A lone tryptophan, next to a glycine in the target's C-terminal helix, marks the site for this 63-residue minibinder. The target is the UPF0235 protein EGYY_09690 from Eggerthellaceae.

Target sequence: MAADTTYLSVHVTPRAGRDEVAGVKTFPDGEAVCVRVCAPPDGGKANKAVCKLIAEALGIPKSRVNVNAGHTSRRKRLAVECASELVTGWVAALPQA

Starting binder: QLRPNSAYFQSYSPETQELIREAVEIARPAFLRAERRGGSYRAVNRRFIRAFRRLLRERRRRA

A model of the two together, with the target as the first chain:
């Protein structure tokens, strides 16, 4: 049976005071999970920090979360190798950012 | 913290919505502690995920 991949929209604030999932916010292009990372915006450092943070929040290995689109954008789509119900249920329980 | 107006929550079946509510209630004590202390919600999130993952597995075993 193939592993499930769930796509998750995130909005990333780099150079933050700490790595954290801040909640969900509605943007003109849809809802996104707001994340803050200490890493700078350039290079792959912010992307790695975001993937690590999301994997930690879902209780899955870091290798199962990767940036799918928006590598150089604050608005990113992550490919999460995790059951859709778990990921989207987690998002539903997040506070308003 | 349940968000009833979330697109994610509103797209689920009533059965799945109830599992989410149950997991939120299991995590509520950790949420109340975080509110009192002004602290991180990492423990709240961890409790929710553990509970929700377990509830999803139990539903699948009964199906």
């Amino acid at each position: 049976m193939a592993a499930d991949t769930t796509y998750l929209s995130v909005h990333v604030t780099p150079r933050a005071g700490r790595d954290e999932v801040a909640g969900v916010k509605t943007f003109p292009d849809g809802e996104a999970v707001c994340v803050r990372v200490c890493a700078p915006p350039d290079g792959g450092k912010a992307n790695k920090a975001v993937c690590k943070l999301i994997a930690e929040a879902l209780g899955i290995p870091k290798s199962r979360v990767n940036v799918n689109a928006g590598h150089t954008s604050r608005r990113k789509r992550l490919a999460v190798e995790c059951a859709s119900e778990l990921v989207t249920g987690w998002v539903a329980a997040l506070p308003q950012a | 913290q349940l968000r009833p107006n979330s697109a994610y929550f509103q797209s689920y079946s009533p059965e799945t919505q109830e599992l989410i509510r149950e997991a939120v209630e299991i995590a509520r004590p950790a949420f109340l502690r975080a509110e009192r202390r002004g602290g991180s919600y990492r423990a709240v999130n961890r409790r929710f995920i553990r509970a929700f993952r377990r509830l999803l597995r139990e539903r699948r075993r009964r199906a």

All structures and effects described here come from computational prediction, and none has been measured.

At the start, the binder's third helix lays Phe48, Ile49 and Phe52 across a patch formed by the target's Trp90, Gly89, Leu58, Leu86 and Ala93. On either side, binder Arg42 and Arg59 form salt bridges with target Glu56 and Glu85, respectively. The binder's N-terminal loop and short first helix follow the target's last helix and tail. Each round mutates the running best, which is replaced only when a variant improves on it.

Round 1 tries R53V. Assuming the binder acquires this mutation, the complex is predicted to be far less stable. Arg53, on the binder's third helix, hydrogen-bonds to the backbone of target Leu58 and rests against Leu86. Valine is much shorter and has no side-chain donor, so it probably can do neither, although the variant yields no reliable structure to check.

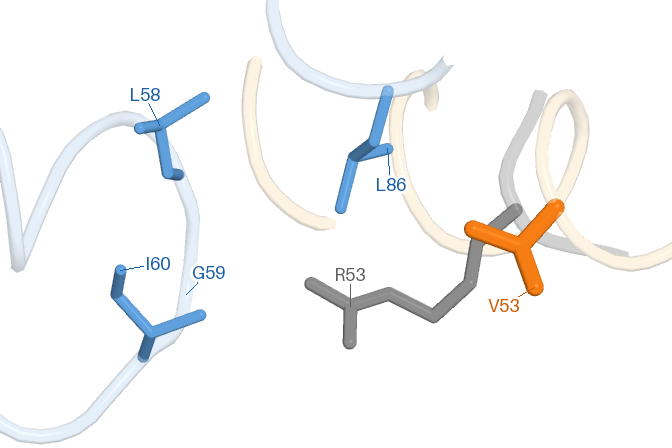
R53V beside target Leu58, Gly59, Ile60 and Leu86, with the old side chain gray, the new one orange and target residues blue. These views use one predicted model apiece and draw its polar contacts as dashes; the text follows the consensus of the predictions, so the two can differ.

Round 2 tries I49W, and predicted affinity goes down sharply. Binder Ile49 fits against target Leu58 and Trp90 in the middle of the hydrophobic patch. The variant cannot be placed on the target with confidence, but a plausible reading is that an indole is too bulky for a space that suits isoleucine.

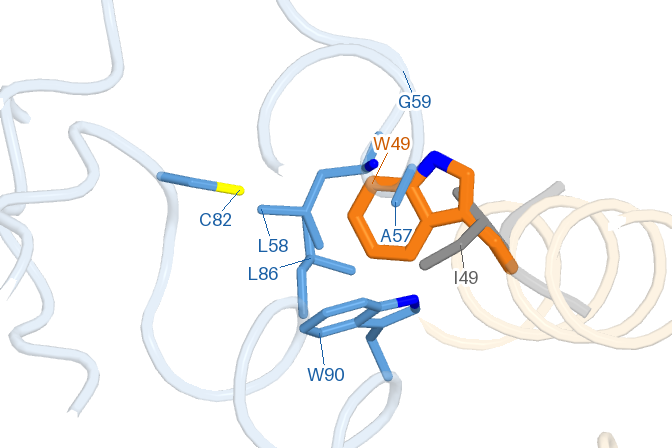
I49W among target Leu58, Leu86 and Trp90.

Round 3 brings N45I. Versus the running best, this variant is predicted to be much the weaker binder. Asn45, also on the binder's third helix, hydrogen-bonds to target Trp90 and the backbone of Ala57. Isoleucine is similar in size but nonpolar. Its binding mode is uncertain, so blaming the missing hydrogen bonds remains an inference.

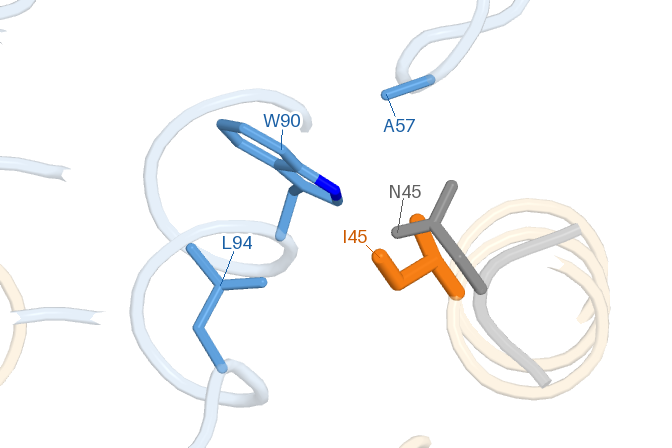
N45I near target Ala57, Trp90 and Leu94.

In round 4, Y12R is introduced into the running best and produces a gain in predicted binding. In the loop after the binder's first helix, Tyr12 hydrogen-bonds to target Thr88 and the backbones of Glu85 and Gly89. Arginine still lies against Thr88 and bonds to it and to target Ser84. A flexible, positive donor may suit this polar edge near an acidic residue. Y12R is carried forward.

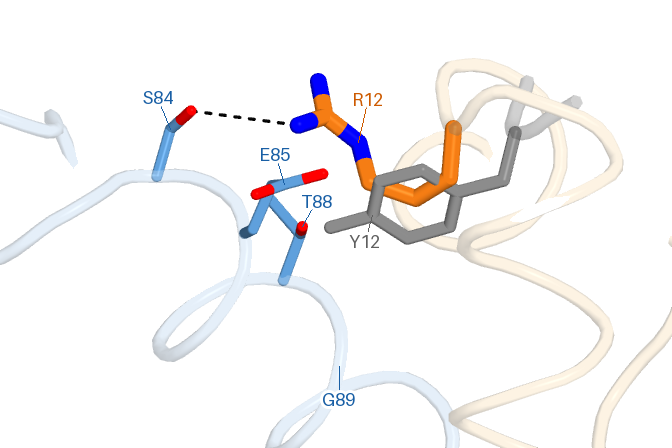
Y12R with target Ser84, Glu85, Thr88 and Gly89.

Round 5 adds R3F, which is expected to make binding tighter. Binder Arg3 now only grazes the target's tail. Phenylalanine settles against target Pro95, a common partner for aromatic rings, and its backbone bonds to that of Ala93. Binder Leu2, Asn5 and Ser6 also gain contacts, while Thr16 and Arg42 each lose a hydrogen bond. A better-seated loop seems to outweigh those losses, and R3F stays.

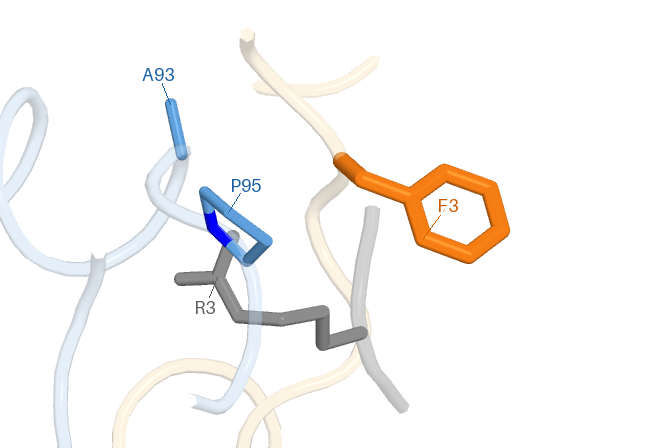
R3F by target Ala93 and Pro95, with the old binder laid onto the new pose.

Round 6 tries Y8E. If the binder takes this mutation, the modelled complex is less stable. From the first helix, Tyr8 touches target Val24, Glu31, Thr88, Val91 and Ala92. The smaller glutamate no longer reaches Val24 or Glu31, and binder Leu2 and Phe3 lose their hold on target Ala93 and Pro95. Either loss could contribute, and the running best is unchanged.

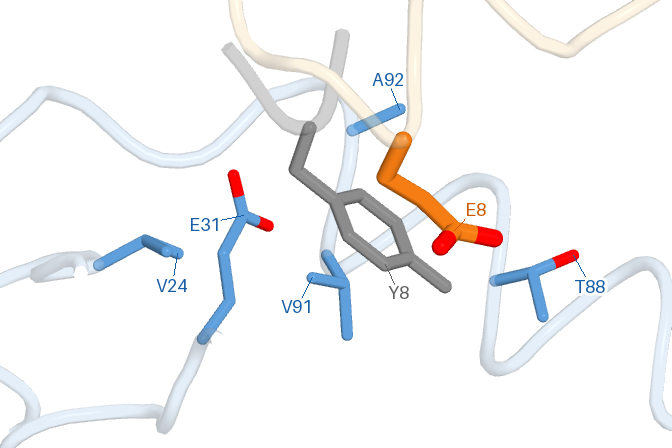
Y8E with target Val24, Glu31, Thr88, Val91 and Ala92.

In round 7, predicted affinity for the F9D variant goes down. Binder Phe9 covers target Ala92, whereas aspartate finds no lasting partner, and the binder's contacts from Asn5 and Ser6 to target Gln96 disappear. An alanine methyl group offers a carboxylate little in return for shedding water, which probably explains the preference for the ring.

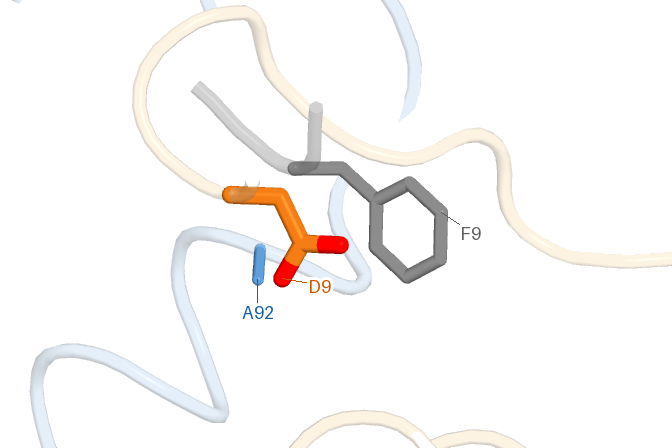
F9D opposite target Ala92.

Round 8 tests Y41M. Compared with the running best, the variant is computed to be the weaker binder. Position 41 lies in the loop before the binder's third helix, and neither residue makes steady contact with the target here. Distant binder residues Phe3, Asn5 and Ser6 lose interactions, but the local contacts do not explain the result.

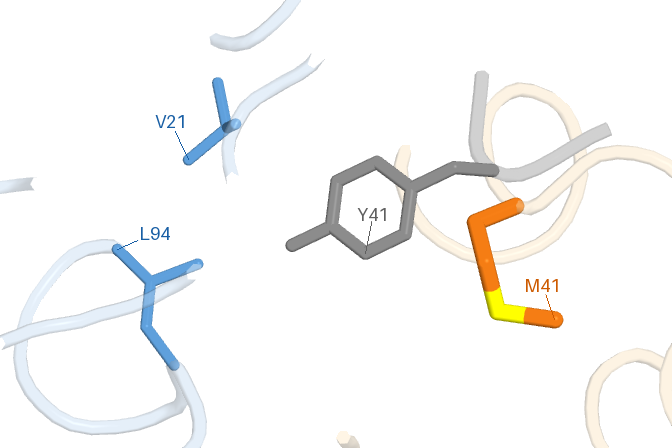
Y41M with target Val21 and Leu94.

Introduced in round 9, I49Y produces a large loss in predicted binding. In the running best, Ile49 nestles among target Leu58, Leu86 and Trp90. Tyrosine, like tryptophan before it, leaves no trustworthy model of the complex. Both results suggest a confined space that takes a compact aliphatic side chain more readily than a large ring.

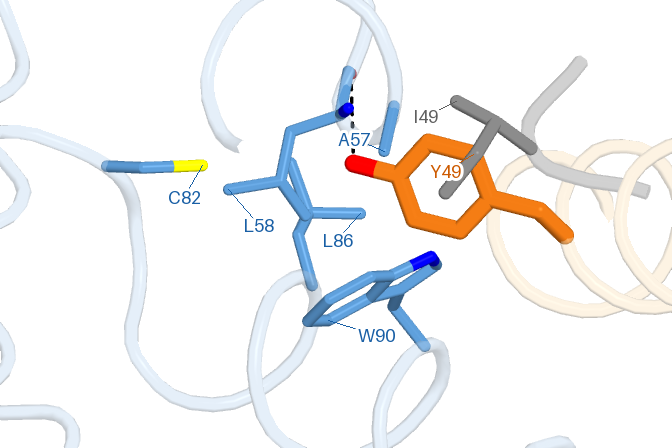
I49Y among target Leu58, Leu86 and Trp90.

Adding N5A in round 10 is expected to make binding weaker. Binder Asn5 hydrogen-bonds to the backbone of target Gln96, which an alanine side chain cannot do. Binder Leu2 and Phe3 also lose their contacts, so in this design the asparagine may help pin the whole loop to the target's tail.

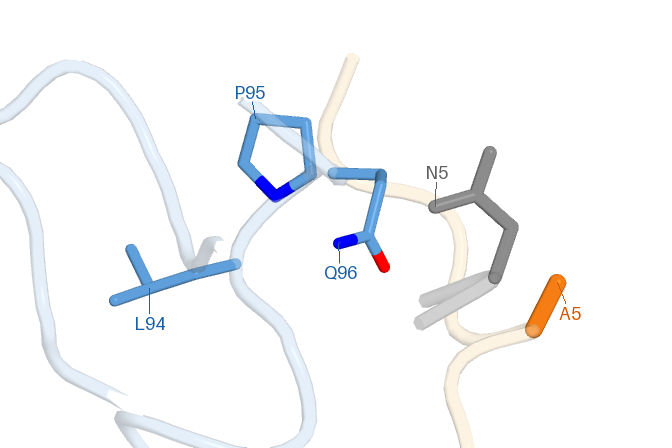
N5A alongside target Leu94, Pro95 and Gln96.

Round 11 tries F3K+P4R. With both mutations in the binder, the complex is predicted to be less stable. Lys3 gives up the phenylalanine's contacts with target Ala93 and Pro95. Arg4 takes over at Pro95, but binder Asn5, Ser6 and Ala7 let go of target Gln96. Losing the ring or the proline's rigidity could be responsible, and this round cannot separate them.

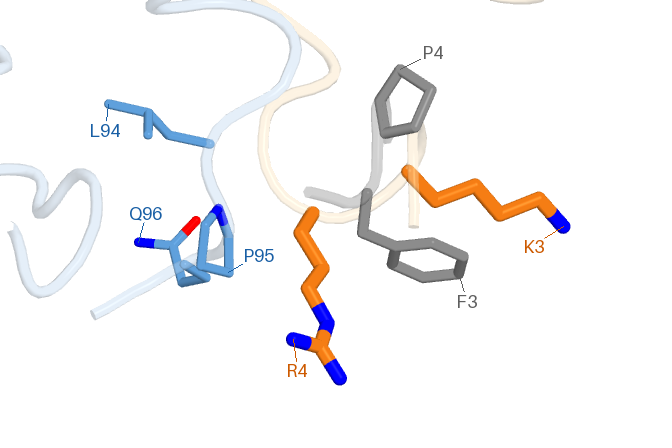
F3K+P4R by target Leu94, Pro95 and Gln96, with the old binder laid onto the new pose.

Round 12 tries V44Y, and predicted affinity goes up. Val44, on the binder's third helix, has no steady contact with the target. The longer tyrosine reaches target Ala93, leaning on it and hydrogen-bonding to its backbone. Binder Phe31 now meets target Pro95, and binder Arg12 and Thr16 regain bonds to target Thr88 and Glu85, although Leu2 and Phe3 lose their earlier contacts. The added reach plausibly extends the helix's grip, and V44Y is kept.

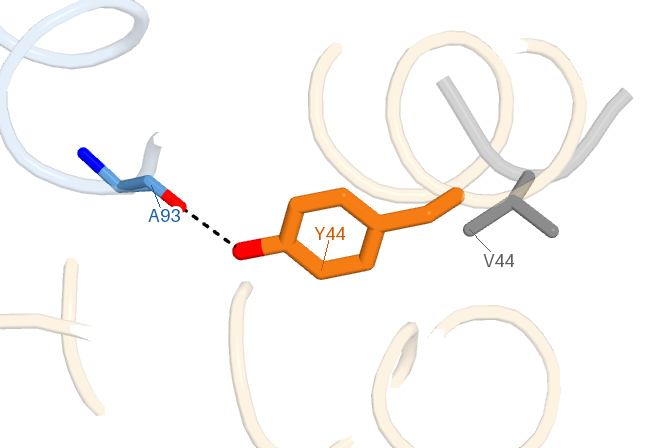
V44Y next to target Ala93.

Round 13 tests T16E+R53H. Versus the running best, this variant is predicted to be about an equally good binder. On the second helix, Glu16 replaces a hydrogen bond to target Glu85 with a nearby like charge. His53 loses the bond to the backbone of target Leu58 and only brushes Leu86. Both changes look unfavorable, so the contacts do not account for the tie. The pair is not kept, but it suggests that Arg53 is replaceable in this setting.

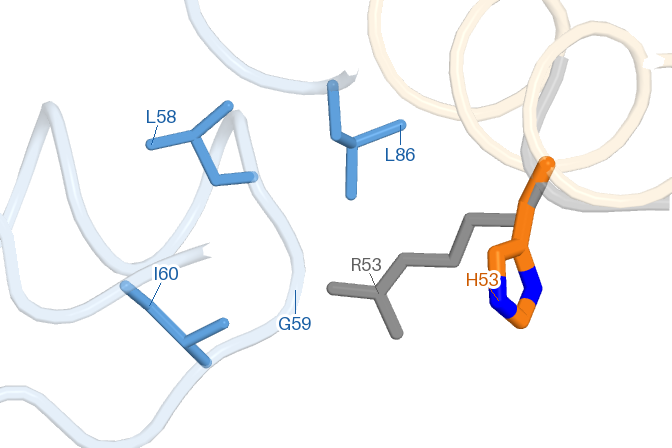
R53H beside target Leu58, Gly59, Ile60 and Leu86.

Introduced into the running best in round 14, Y8E+E15D produces a gain in modelled binding. Binder Tyr8 touches target Glu31, Val91 and Ala92, while Glu8 exchanges Glu31 for Thr88. Position 15, on the binder's second helix, has no steady target contact before or after. Since Y8E alone loses in round 6, the gain might reflect E15D, the presence of Tyr44, or a combination. Both mutations go forward, with neither credited alone.

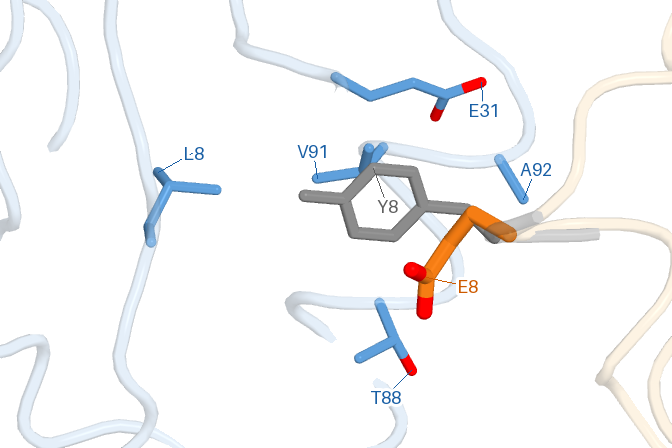
Y8E with target Glu31, Thr88, Val91 and Ala92.

Adding F3R in round 15 is expected to leave binding much the same. Binder Phe3 by now rests on target Ala93 and Leu94. The restored arginine stretches along target Val24, Pro95 and Gln96 and bonds to the backbones of Val91 and Leu94, while binder Tyr41 loses touch with target Ala22. The advantage of phenylalanine in round 5 apparently depends on the surrounding design. Phe3 stays.

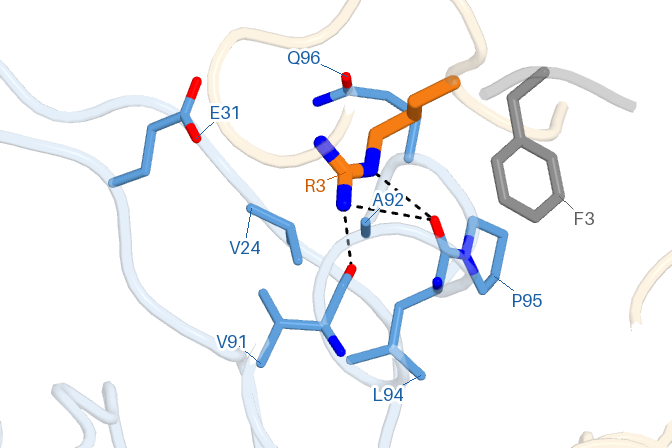
F3R with target Val24, Val91, Leu94, Pro95 and Gln96.

Round 16 tries A7K. Assuming the binder acquires it, the computed complex is about as stable as before. Ala7, on the first helix, scarcely reaches target Glu31, and lysine lies against it. The charges are complementary, but no salt bridge appears, and a flexible side chain at the rim may add little. The mutation is set aside.

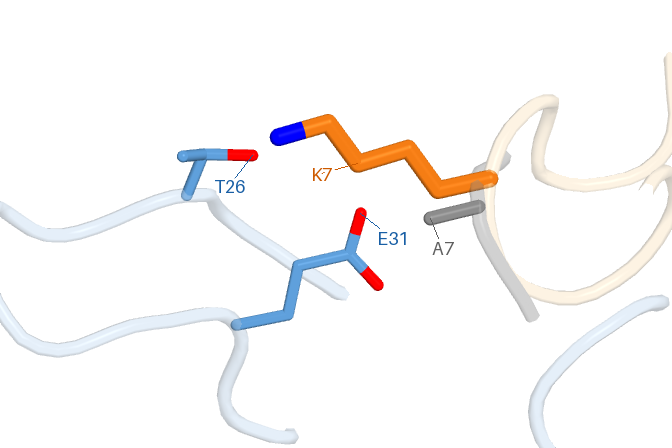
A7K near target Thr26 and Glu31.

In round 17, predicted affinity for the A7K+R12Y variant goes down. Lys7 has no lasting contact this time. Tyr12 still meets target Thr88, bonding to its backbone, but binder Glu8 slips off target Val91 and Ala92, and binder Phe3 off Ala93. Because A7K alone is neutral, the return to tyrosine is the likelier cause, in agreement with round 4.

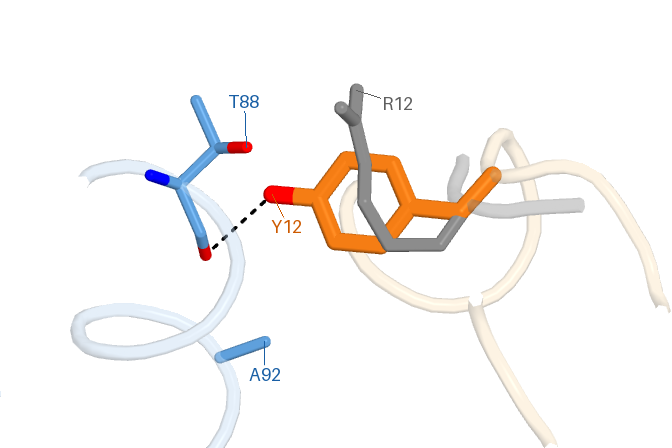
R12Y with target Thr88 and Ala92.

Round 18 tests L56H. Against the running best, this variant is predicted to be a far weaker binder. Leu56, on the binder's third helix, presses against target Glu85, which histidine hardly touches. Binder Thr16 loses its bond to that glutamate, and Phe3 and Tyr41 lose contacts farther away. The nonpolar leucine may brace this end of the interface in a way a polar ring cannot.

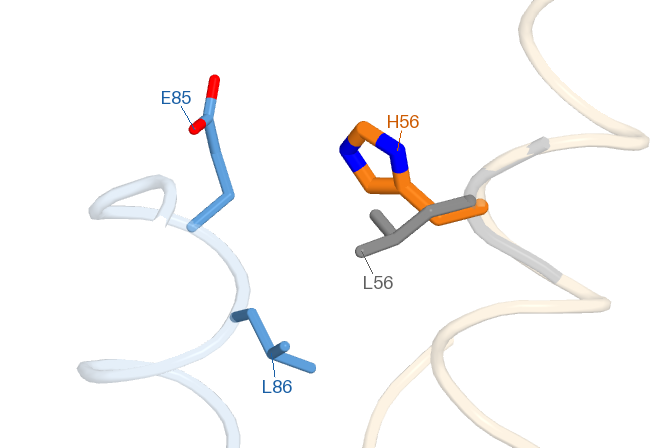
L56H beside target Glu85 and Leu86.

The best design overall is the one from round 14. It carries R3F+Y8E+Y12R+E15D+V44Y, has a confidently modelled interface, and is predicted to bind far better than the start.

Final binder: QLFPNSAEFQSRSPDTQELIREAVEIARPAFLRAERRGGSYRAYNRRFIRAFRRLLRERRRRA

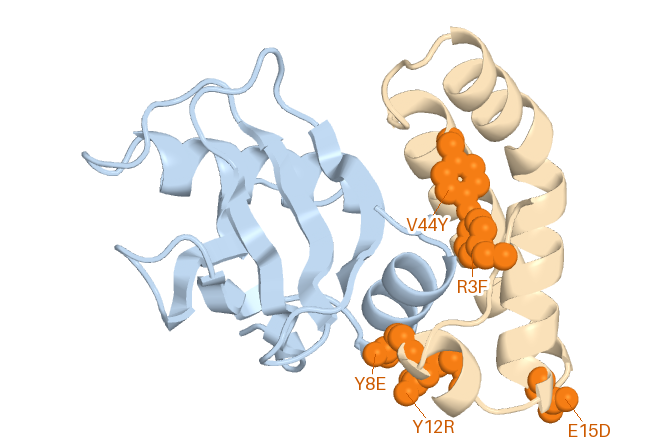
The final complex, with the target pale blue, the binder pale orange and the side chains that differ from the start as orange spheres.

Against this target, the predictions favor a binder helix that covers the patch around target Trp90 with nonpolar side chains. Binder Phe48 and Phe52, never varied here, lie over target Gly89. Binder position 49 does best with compact isoleucine, 45 with an asparagine that bonds to Trp90, and 56 with leucine. At 44, a tyrosine long enough to reach the backbone of target Ala93 is favored. Position 53 accepts arginine, or histidine alongside T16E. The flanking salt bridges from binder Arg42 and Arg59 persist, though their contribution is untested.

Around that core, the predictions favor a binder with arginine at 12 near target Thr88, phenylalanine at 9 over target Ala92, asparagine at 5 and tyrosine at 41. Preferences at binder positions 3 and 8 shift with the rest of the sequence, so they deserve retesting after other changes. Above all, the predictions argue against large aromatics at 49, isoleucine at 45, valine at 53 and histidine at 56.